# Antibody substitutions at the surface of a DUF3906 protein

The target is a small DUF3906 domain-containing protein from Bacillaceae.

Target sequence: MAYLYRFSVQLEEKEISAVILAENDEAAFRQLDVELEKFYLKEPGVQEVALREKKRAAKTAGYIFDEDEKGW

The binder is an antibody Fv, with residues numbered sequentially along each chain.

Starting design: VH: QVQLVQSGAEVKKPGSSVKVSCKASGYTFTDFPIHWVRQAPGQGLEWIGVIGPKTGVTAYNQKFKGRATITADKSTSTAYMELSSLRSEDTAVYYCARLDLDDDGSTNGLGVWGQGTLVTVSS VL: QIQLTQSPSSLSASVGDRVTITCSASSSVDYIYWYQQKPGKAPKAWIYKTSTLASGVPSRFSGSGSGTDYTLTISSLQPEDFATYYCQQNDSLPYTFGGGTKVEIK

Structure prediction before any mutation:
Amino acid sequence: MAYLYRFSVQLEEKEISAVILAENDEAAFRQLDVELEKFYLKEPGVQEVALREKKRAAKTAGYIFDEDEKGW
Amino acid sequence: QVQLVQSGAEVKKPGSSVKVSCKASGYTFTDFPIHWVRQAPGQGLEWIGVIGPKTGVTAYNQKFKGRATITADKSTSTAYMELSSLRSEDTAVYYCARLDLDDDGSTNGLGVWGQGTLVTVSS
Amino acid sequence: QIQLTQSPSSLSASVGDRVTITCSASSSVDYIYWYQQKPGKAPKAWIYKTSTLASGVPSRFSGSGSGTDYTLTISSLQPEDFATYYCQQNDSLPYTFGGGTKVEIK
């Protein structure tokens, strides 16, 4: 069974969100690294990473992001 | 052999801080998250938080947000948990623990535990 | 936050008895993990993913359940089985444990 993991990633000039599908925490943390490397051609200067939420990836699942909302 | 060895017992005064260490051996430290769990005397288990040591990703039980800080030092394969503004109700045994992966790497069970660190908070 | 309610909080039983411990979740979870803890020792992983026995766990132990209701069963209680058993969920943050079930031998 899998889970959706929601991370916040503080970069030097901005904060981004990442959503990772993984079967466990180890795989999620590893895949976050992979996805950041795919997305950015140069190392983006990661300052802080926090796992904000985890939920079951049932048949239908998703996250809502409100760009004006901080911390959950 | 996979092992987590924690720092020794501590006696602290209210209002101070404590930092407990958890040294990992027998595996690649950066491959596995380290969890922290505490147990007050005669009580059950309470999850504090987790760190992924490779990038320092953390999650905390909201109960401890603002007081607990979990860190990792990759060069020494050691995780740390610091709890500030100590109160008597923080008296507990503090454990570090690691996931135990099954053959397909799908478990989230805490299969490897440190021996525990008793932190006593008294005036 | 998902609360896990274990029942009973303690029990006393004889060697050879069948013992059942329940773990009720406040909302549905995929899996429950079970830990055994003896006095003065760290917890030990006992049952993974509801029903998979950890290495070295005797076959008299079993786990079952789904949704919100889960059980740990000892088919024939042995003297070495008295301990406190905790259930745990890691489906959502914060990860939580049940309050524990202390098993004592009469």

The site spans a helix carrying target D25, E26, F29 and D33, a strand running from V49 to R56, and the target's N-terminus. The heavy chain faces the helix and the strand's hydrophobic beginning, while the light chain mainly faces its charged end and the N-terminus.

All structures and binding outcomes here are predictions, with no affinity measurements behind them. Each design is made from and compared with the reference, the best design so far, which is initially the starting one.

## Heavy-chain P33E and I51L

Problem: What follows from heavy-chain P33E in CDR-H1 together with I51L in CDR-H2?

Solution: Predicted binding is about the same, so the reference stays. The proline rests against target D25, E26 and F29. Glutamate still touches D25 and F29 and hydrogen-bonds to the E26 backbone, but its charge lies near both acids, perhaps cancelling any gain. Heavy-chain position 51 loses only a marginal contact with target F29.

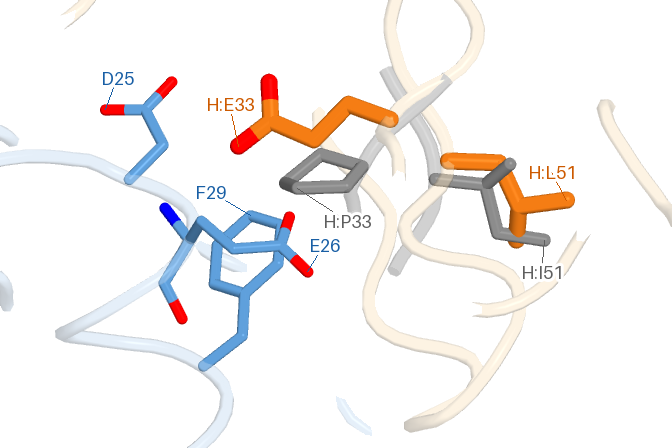
Heavy-chain P33E and I51L near target D25, E26 and F29, with old side chains gray, new ones orange and target residues blue. The close-ups each come from a single predicted structure, whose polar contacts are dashed; the text goes by what most predictions agree on, which may be fewer bonds.

## Heavy-chain V57M

Problem: How does the design fare with heavy-chain V57M in CDR-H2?

Solution: It is predicted to bind worse and is set aside. Valine sits against a hydrophobic patch formed by target F7, F29 and V49. The longer methionine may fit less neatly, although the variant cannot be placed reliably enough to tell.

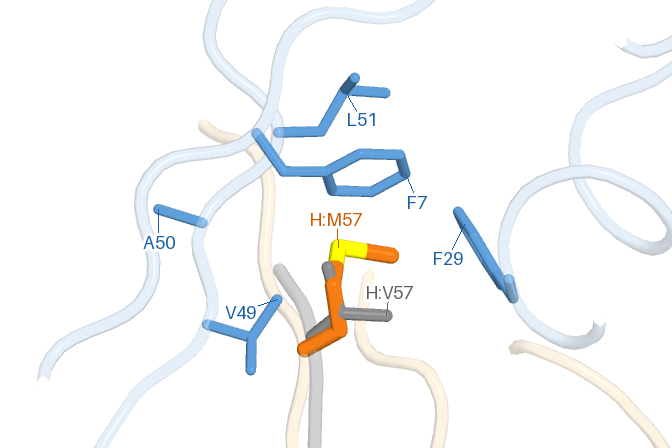
Heavy-chain V57M beside target F7, F29, V49, A50 and L51.

## Heavy-chain H35K and N108K

Problem: What do two lysines, heavy-chain H35K in CDR-H1 and N108K in CDR-H3, do to binding?

Solution: The prediction hardly moves, and neither is kept. The asparagine touches target N24 and hydrogen-bonds to the D25 backbone, whereas its replacement finds no lasting partner. Either residue at heavy-chain position 35 only grazes target D25. The asparagine's contacts therefore appear dispensable.

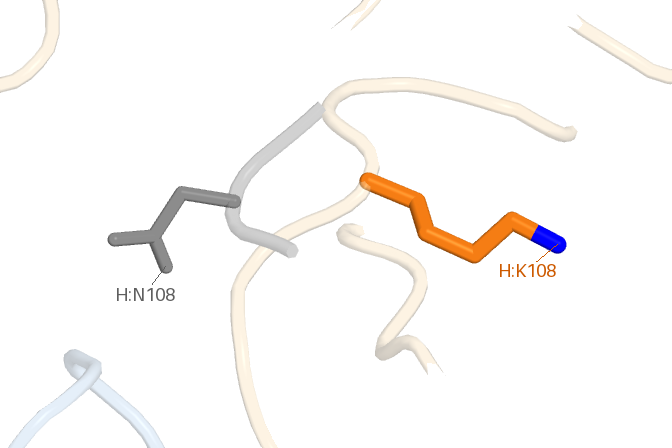
Heavy-chain N108K, with the old binder laid onto the new pose and no target residue close enough to draw.

## Light-chain L93R

Problem: What is the effect of light-chain L93R in CDR-L3?

Solution: Far worse binding is predicted, so leucine stays. It lies against L51 and E53 on the target strand. Arginine might seem a match for E53, but the variant has no dependable modelled pose. Losing nonpolar packing against target L51 is a plausible cause.

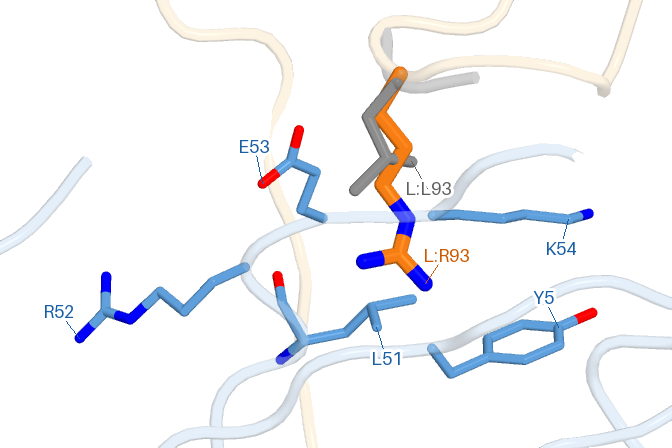
Light-chain L93R laid onto the reference pose, near target Y5 and L51 through K54.

## Light-chain Y95K

Problem: How does light-chain Y95K, also in CDR-L3, compare with the reference?

Solution: This design is predicted to bind far worse and is dropped. Tyrosine both touches and hydrogen-bonds to target D25 and K54, linking helix and strand. The lysine's placement is uncertain, but a flexible cation probably cannot replace a ring whose hydroxyl can both donate and accept hydrogen bonds.

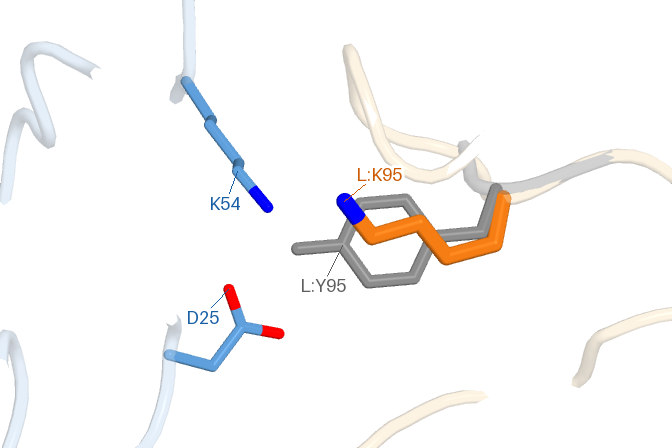
Light-chain Y95K laid onto the reference pose, beside target D25 and K54.

## Heavy-chain P33Y and V57L

Problem: What happens when heavy-chain P33Y in CDR-H1 accompanies V57L in CDR-H2?

Solution: The pair is predicted to bind worse, leaving the reference unchanged. Both original residues contact target F29, and both replacements are larger, so crowding is possible. Without a trustworthy pose, neither substitution can be singled out.

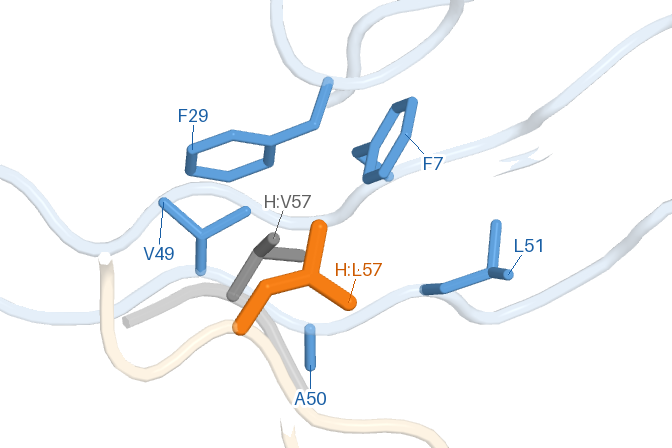
Heavy-chain V57L among target F7, F29, V49, A50 and L51.

## Heavy-chain T55R

Problem: What does heavy-chain T55R in CDR-H2 change?

Solution: The design is predicted to bind far better and becomes the reference. Threonine scarcely reaches target D33. Arginine forms salt bridges with target D33 and E43 and lies against V49. The gain probably comes from a polar side chain that reaches far enough to engage this acidic region.

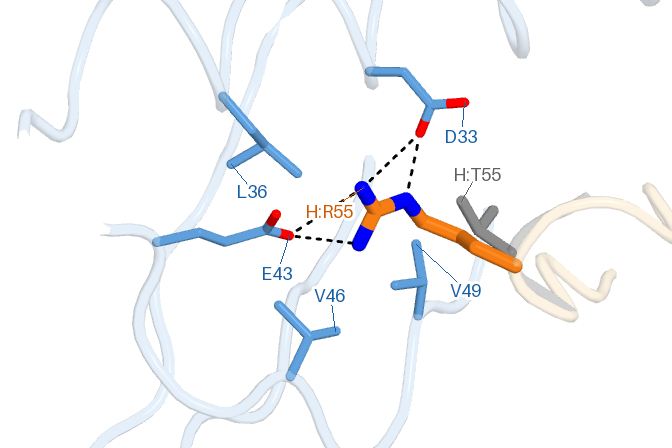
Heavy-chain T55R with target D33, L36, E43, V46 and V49.

## Heavy-chain P33A and L99T

Problem: With heavy-chain R55 in place, how do heavy-chain P33A in CDR-H1 and L99T in CDR-H3 fare?

Solution: Better binding is predicted, and both are carried forward. Alanine gives up the proline's broader packing, but its backbone hydrogen-bonds to target E26. Threonine touches and hydrogen-bonds to the same glutamate, which leucine only brushed. These bonds may outweigh some lost contact with target D25, though the credit cannot be divided between the substitutions.

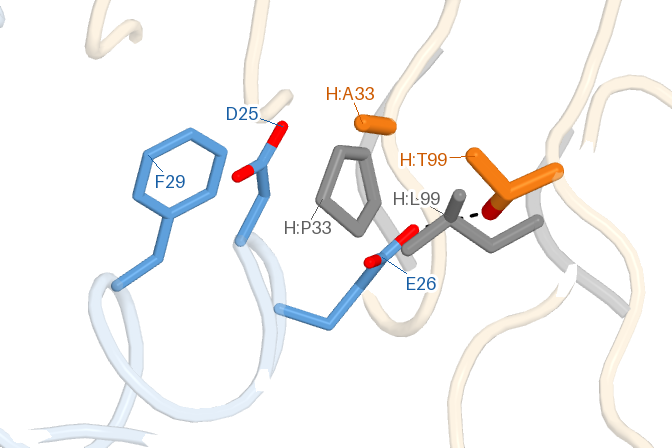
Heavy-chain P33A and L99T beside target D25, E26 and F29.

## Heavy-chain A33R and light-chain Y95N

Problem: What results from combining heavy-chain A33R in CDR-H1 with light-chain Y95N in CDR-L3?

Solution: The combination is predicted to bind far worse and is discarded. In the reference, the alanine backbone bonds to target E26, and the tyrosine to D25 and K54. The new contacts are uncertain. Losing the tyrosine could suffice, as light-chain Y95K suggests, so arginine's effect near the acidic helix remains unknown.

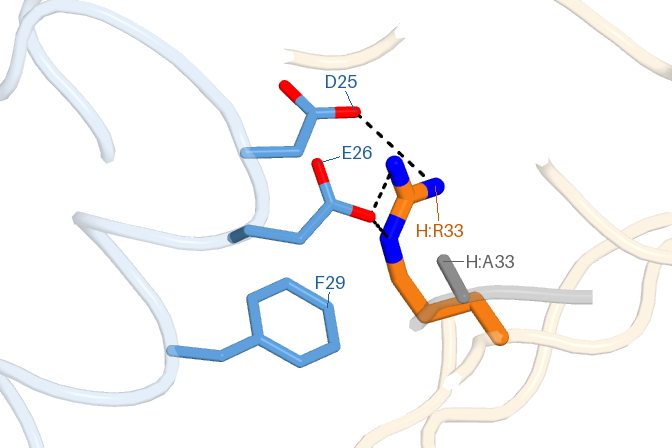
Heavy-chain A33R near target D25, E26 and F29.

## Light-chain Y95L

Problem: How does a hydrophobic substitution, light-chain Y95L, perform in CDR-L3?

Solution: Predicted binding is far worse, and tyrosine is retained. Leucine makes no persistent contact with the target, so the hydrogen bonds to D25 and K54 disappear. Hydrophobic bulk alone seems insufficient between these charged residues.

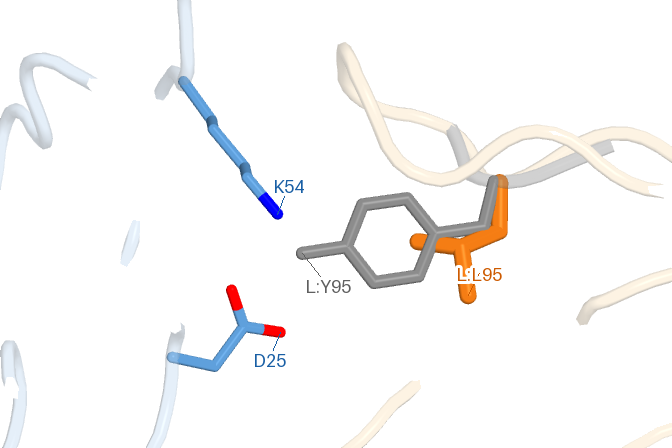
Light-chain Y95L beside target D25 and K54.

## Heavy-chain G56I and T99V

Problem: Where do heavy-chain G56I in CDR-H2 and T99V in CDR-H3 leave the design?

Solution: It is predicted to bind worse, so neither is adopted. Valine resembles threonine in shape but lacks its hydroxyl, and the hydrogen bond to target E26 is lost. Isoleucine, like the glycine before it, only skims target V49. The missing bond is a likely cause, but replacing glycine could also strain the loop.

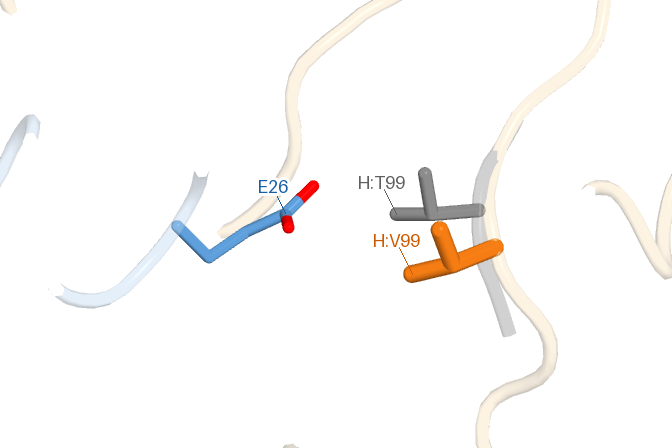
Heavy-chain T99V next to target E26.

## Light-chain Y31F and Y95R

Problem: What is expected from light-chain Y31F in CDR-L1 plus Y95R in CDR-L3?

Solution: The prediction is for far worse binding, and the reference stands. Light-chain Y31 has only glancing contact with target M1 and Y3, whereas Y95 bonds to target D25 and K54. No reliable pose emerges, but the earlier single substitutions point toward the loss of light-chain Y95.

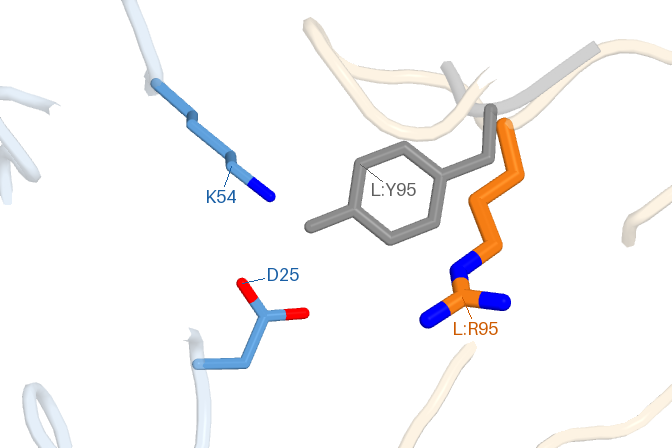
Light-chain Y95R with target D25 and K54.

## Heavy-chain R55N and light-chain Y31F

Problem: How does heavy-chain R55N in CDR-H2 behave alongside light-chain Y31F in CDR-L1?

Solution: The design is predicted to bind about as well as the reference, which is kept. Asparagine loses the salt bridges to target D33 and E43 but hydrogen-bonds to D33 and the F29 backbone. Engaging this part of the helix thus seems to matter more than carrying a positive charge. Phenylalanine, like tyrosine, remains at the fringe of target M1 and Y3.

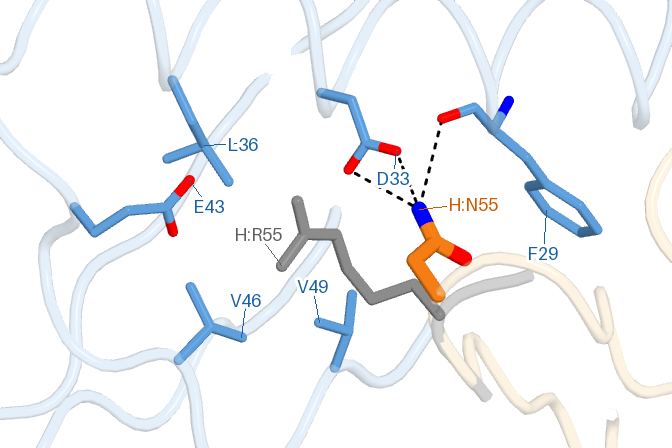
Heavy-chain R55N with target F29, D33, L36, E43, V46 and V49.

## Light-chain D30Y and N90Q

Problem: What comes of light-chain D30Y in CDR-L1 together with N90Q in CDR-L3?

Solution: This pair is predicted to bind better and gives the new reference. Tyrosine keeps the aspartate's packing against target M1 and R56, adds Y3, and hydrogen-bonds to the A2 backbone. Target R56 loses its salt bridges to light-chain D30 and D91 and its bond to the light-chain S28 backbone. Glutamine preserves the backbone hydrogen bond to target K54. Wider coverage of the N-terminus may explain the gain, although neither substitution is tested alone.

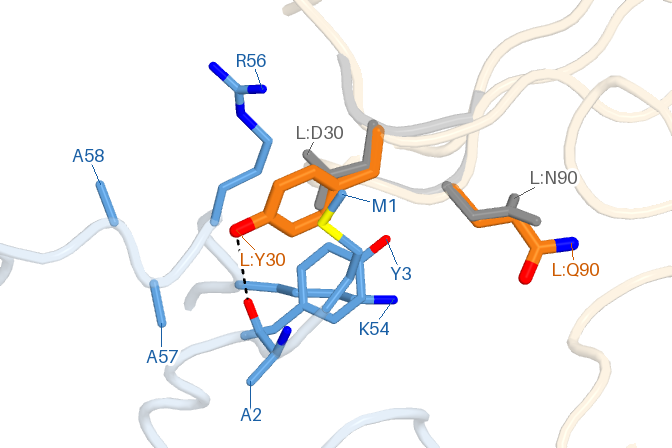
Light-chain D30Y and N90Q near target M1, A2, Y3, K54 and R56.

## Heavy-chain V57L and T99H

Problem: What do heavy-chain V57L in CDR-H2 and T99H in CDR-H3 do together?

Solution: They are predicted to make binding far worse, and both are left behind. In the reference, valine meets target F7, F29 and V49 while threonine bonds to E26. Larger residues could disturb both spots, but the modelled complex is too uncertain to show how.

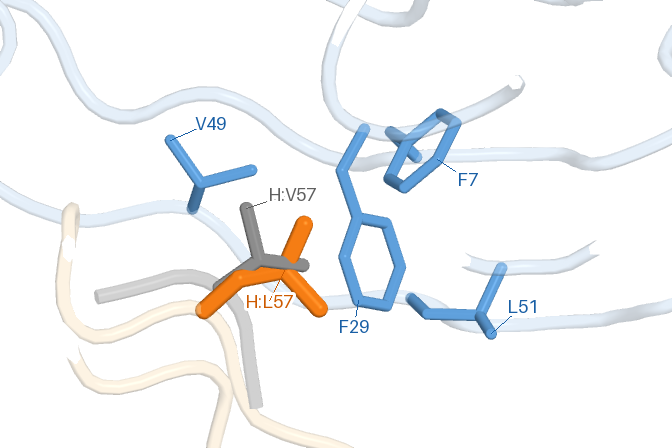
Heavy-chain V57L beside target F7, F29, V49 and L51.

## Heavy-chain S106G and light-chain S28G

Problem: How does the design respond to heavy-chain S106G in CDR-H3 and light-chain S28G in CDR-L1?

Solution: Predicted binding is essentially unchanged, and the serines stay. Heavy-chain position 106 hardly meets target N24 either way. The light-chain serine hydrogen-bonds to target R56, and glycine does so through its backbone, which may make the side chain unnecessary.

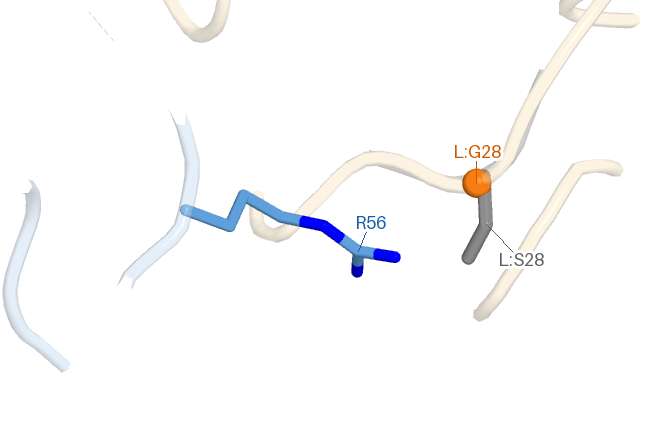
Light-chain S28G next to target R56.

## Heavy-chain V57L and light-chain Y30A

Problem: What is the outcome of heavy-chain V57L in CDR-H2 with light-chain Y30A in CDR-L1?

Solution: Worse binding is predicted, so the reference holds. Leucine contacts target F7, F29 and V49, just as valine does. Alanine still touches target M1 and R56 but loses Y3 and the bond to the A2 backbone. That suggests a cost for removing the ring, though leucine may contribute, since every design containing this substitution fares worse.

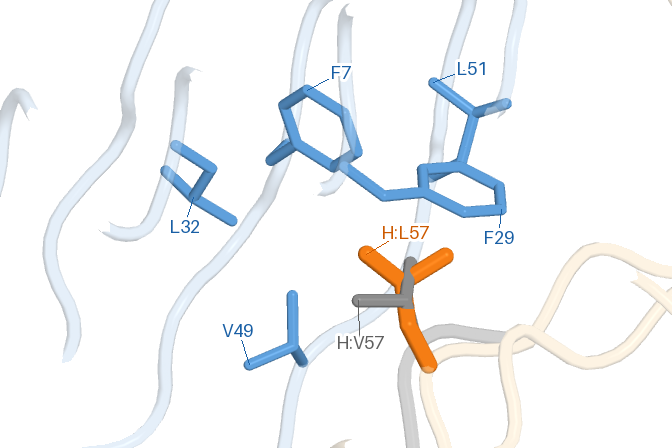
Heavy-chain V57L among target F7, F29, L32, V49 and L51.

## Heavy-chain T58L and light-chain Q90W

Problem: How do heavy-chain T58L in CDR-H2 and light-chain Q90W in CDR-L3 affect the design?

Solution: It is predicted to bind about equally well, and neither is taken up. Heavy-chain position 58 keeps its backbone pairing with target V49 and L51, and light-chain position 90 keeps its backbone bond to K54. Tryptophan adds contact with target D25, while other contacts are gained and lost elsewhere. Reliance on backbone atoms may explain the tolerance at both positions.

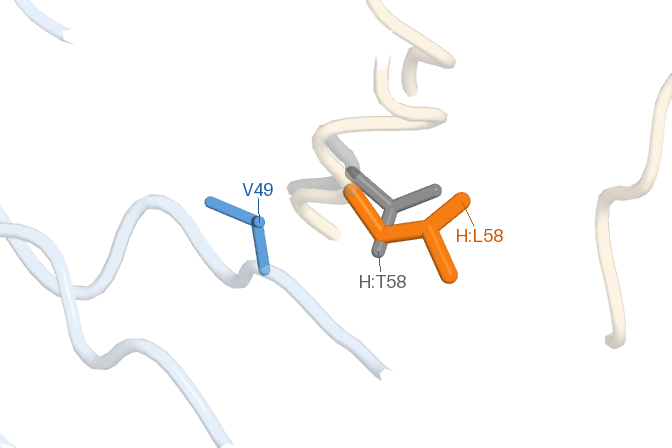
Heavy-chain T58L beside target V49.

## The best design and what this target wants

The best design carries heavy-chain P33A, T55R and L99T with light-chain D30Y and N90Q. It is predicted to bind far better than the start, and its interface is modelled with confidence.

Final design: VH: QVQLVQSGAEVKKPGSSVKVSCKASGYTFTDFAIHWVRQAPGQGLEWIGVIGPKRGVTAYNQKFKGRATITADKSTSTAYMELSSLRSEDTAVYYCARTDLDDDGSTNGLGVWGQGTLVTVSS VL: QIQLTQSPSSLSASVGDRVTITCSASSSVYYIYWYQQKPGKAPKAWIYKTSTLASGVPSRFSGSGSGTDYTLTISSLQPEDFATYYCQQQDSLPYTFGGGTKVEIK

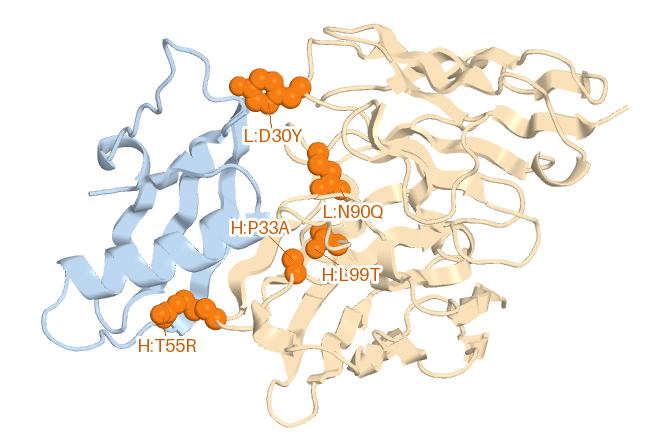
The whole final complex, with the target pale blue, the binder pale orange and side chains that differ from the start as orange spheres.

Along the target helix, the predictions favor polar side chains that reach its acids. Heavy-chain R55 engages target D33, and asparagine appears to serve similarly. Heavy-chain A33 and T99 are favored as a pair, offering target E26 a backbone hydrogen bond and a hydroxyl.

Along the strand, they favor compact heavy-chain V57 against target F7, F29 and V49, and nonpolar light-chain L93 against L51, which heavy-chain A59 also touches. Light-chain Y95 links target D25 and K54, and every design that replaces it is predicted to bind far worse. At the N-terminus, aromatic light-chain Y30, introduced with Q90, covers target M1, Y3 and R56, while light-chain D91 hydrogen-bonds to Y3. Heavy-chain position 58 and light-chain position 90 bond through their backbones and seem to allow varied side chains.

The predictions argue against replacing light-chain Y95, putting arginine at light-chain position 93, or enlarging heavy-chain V57. On the less certain evidence of paired substitutions, they also disfavor removing the hydroxyl of heavy-chain T99 or the ring of light-chain Y30.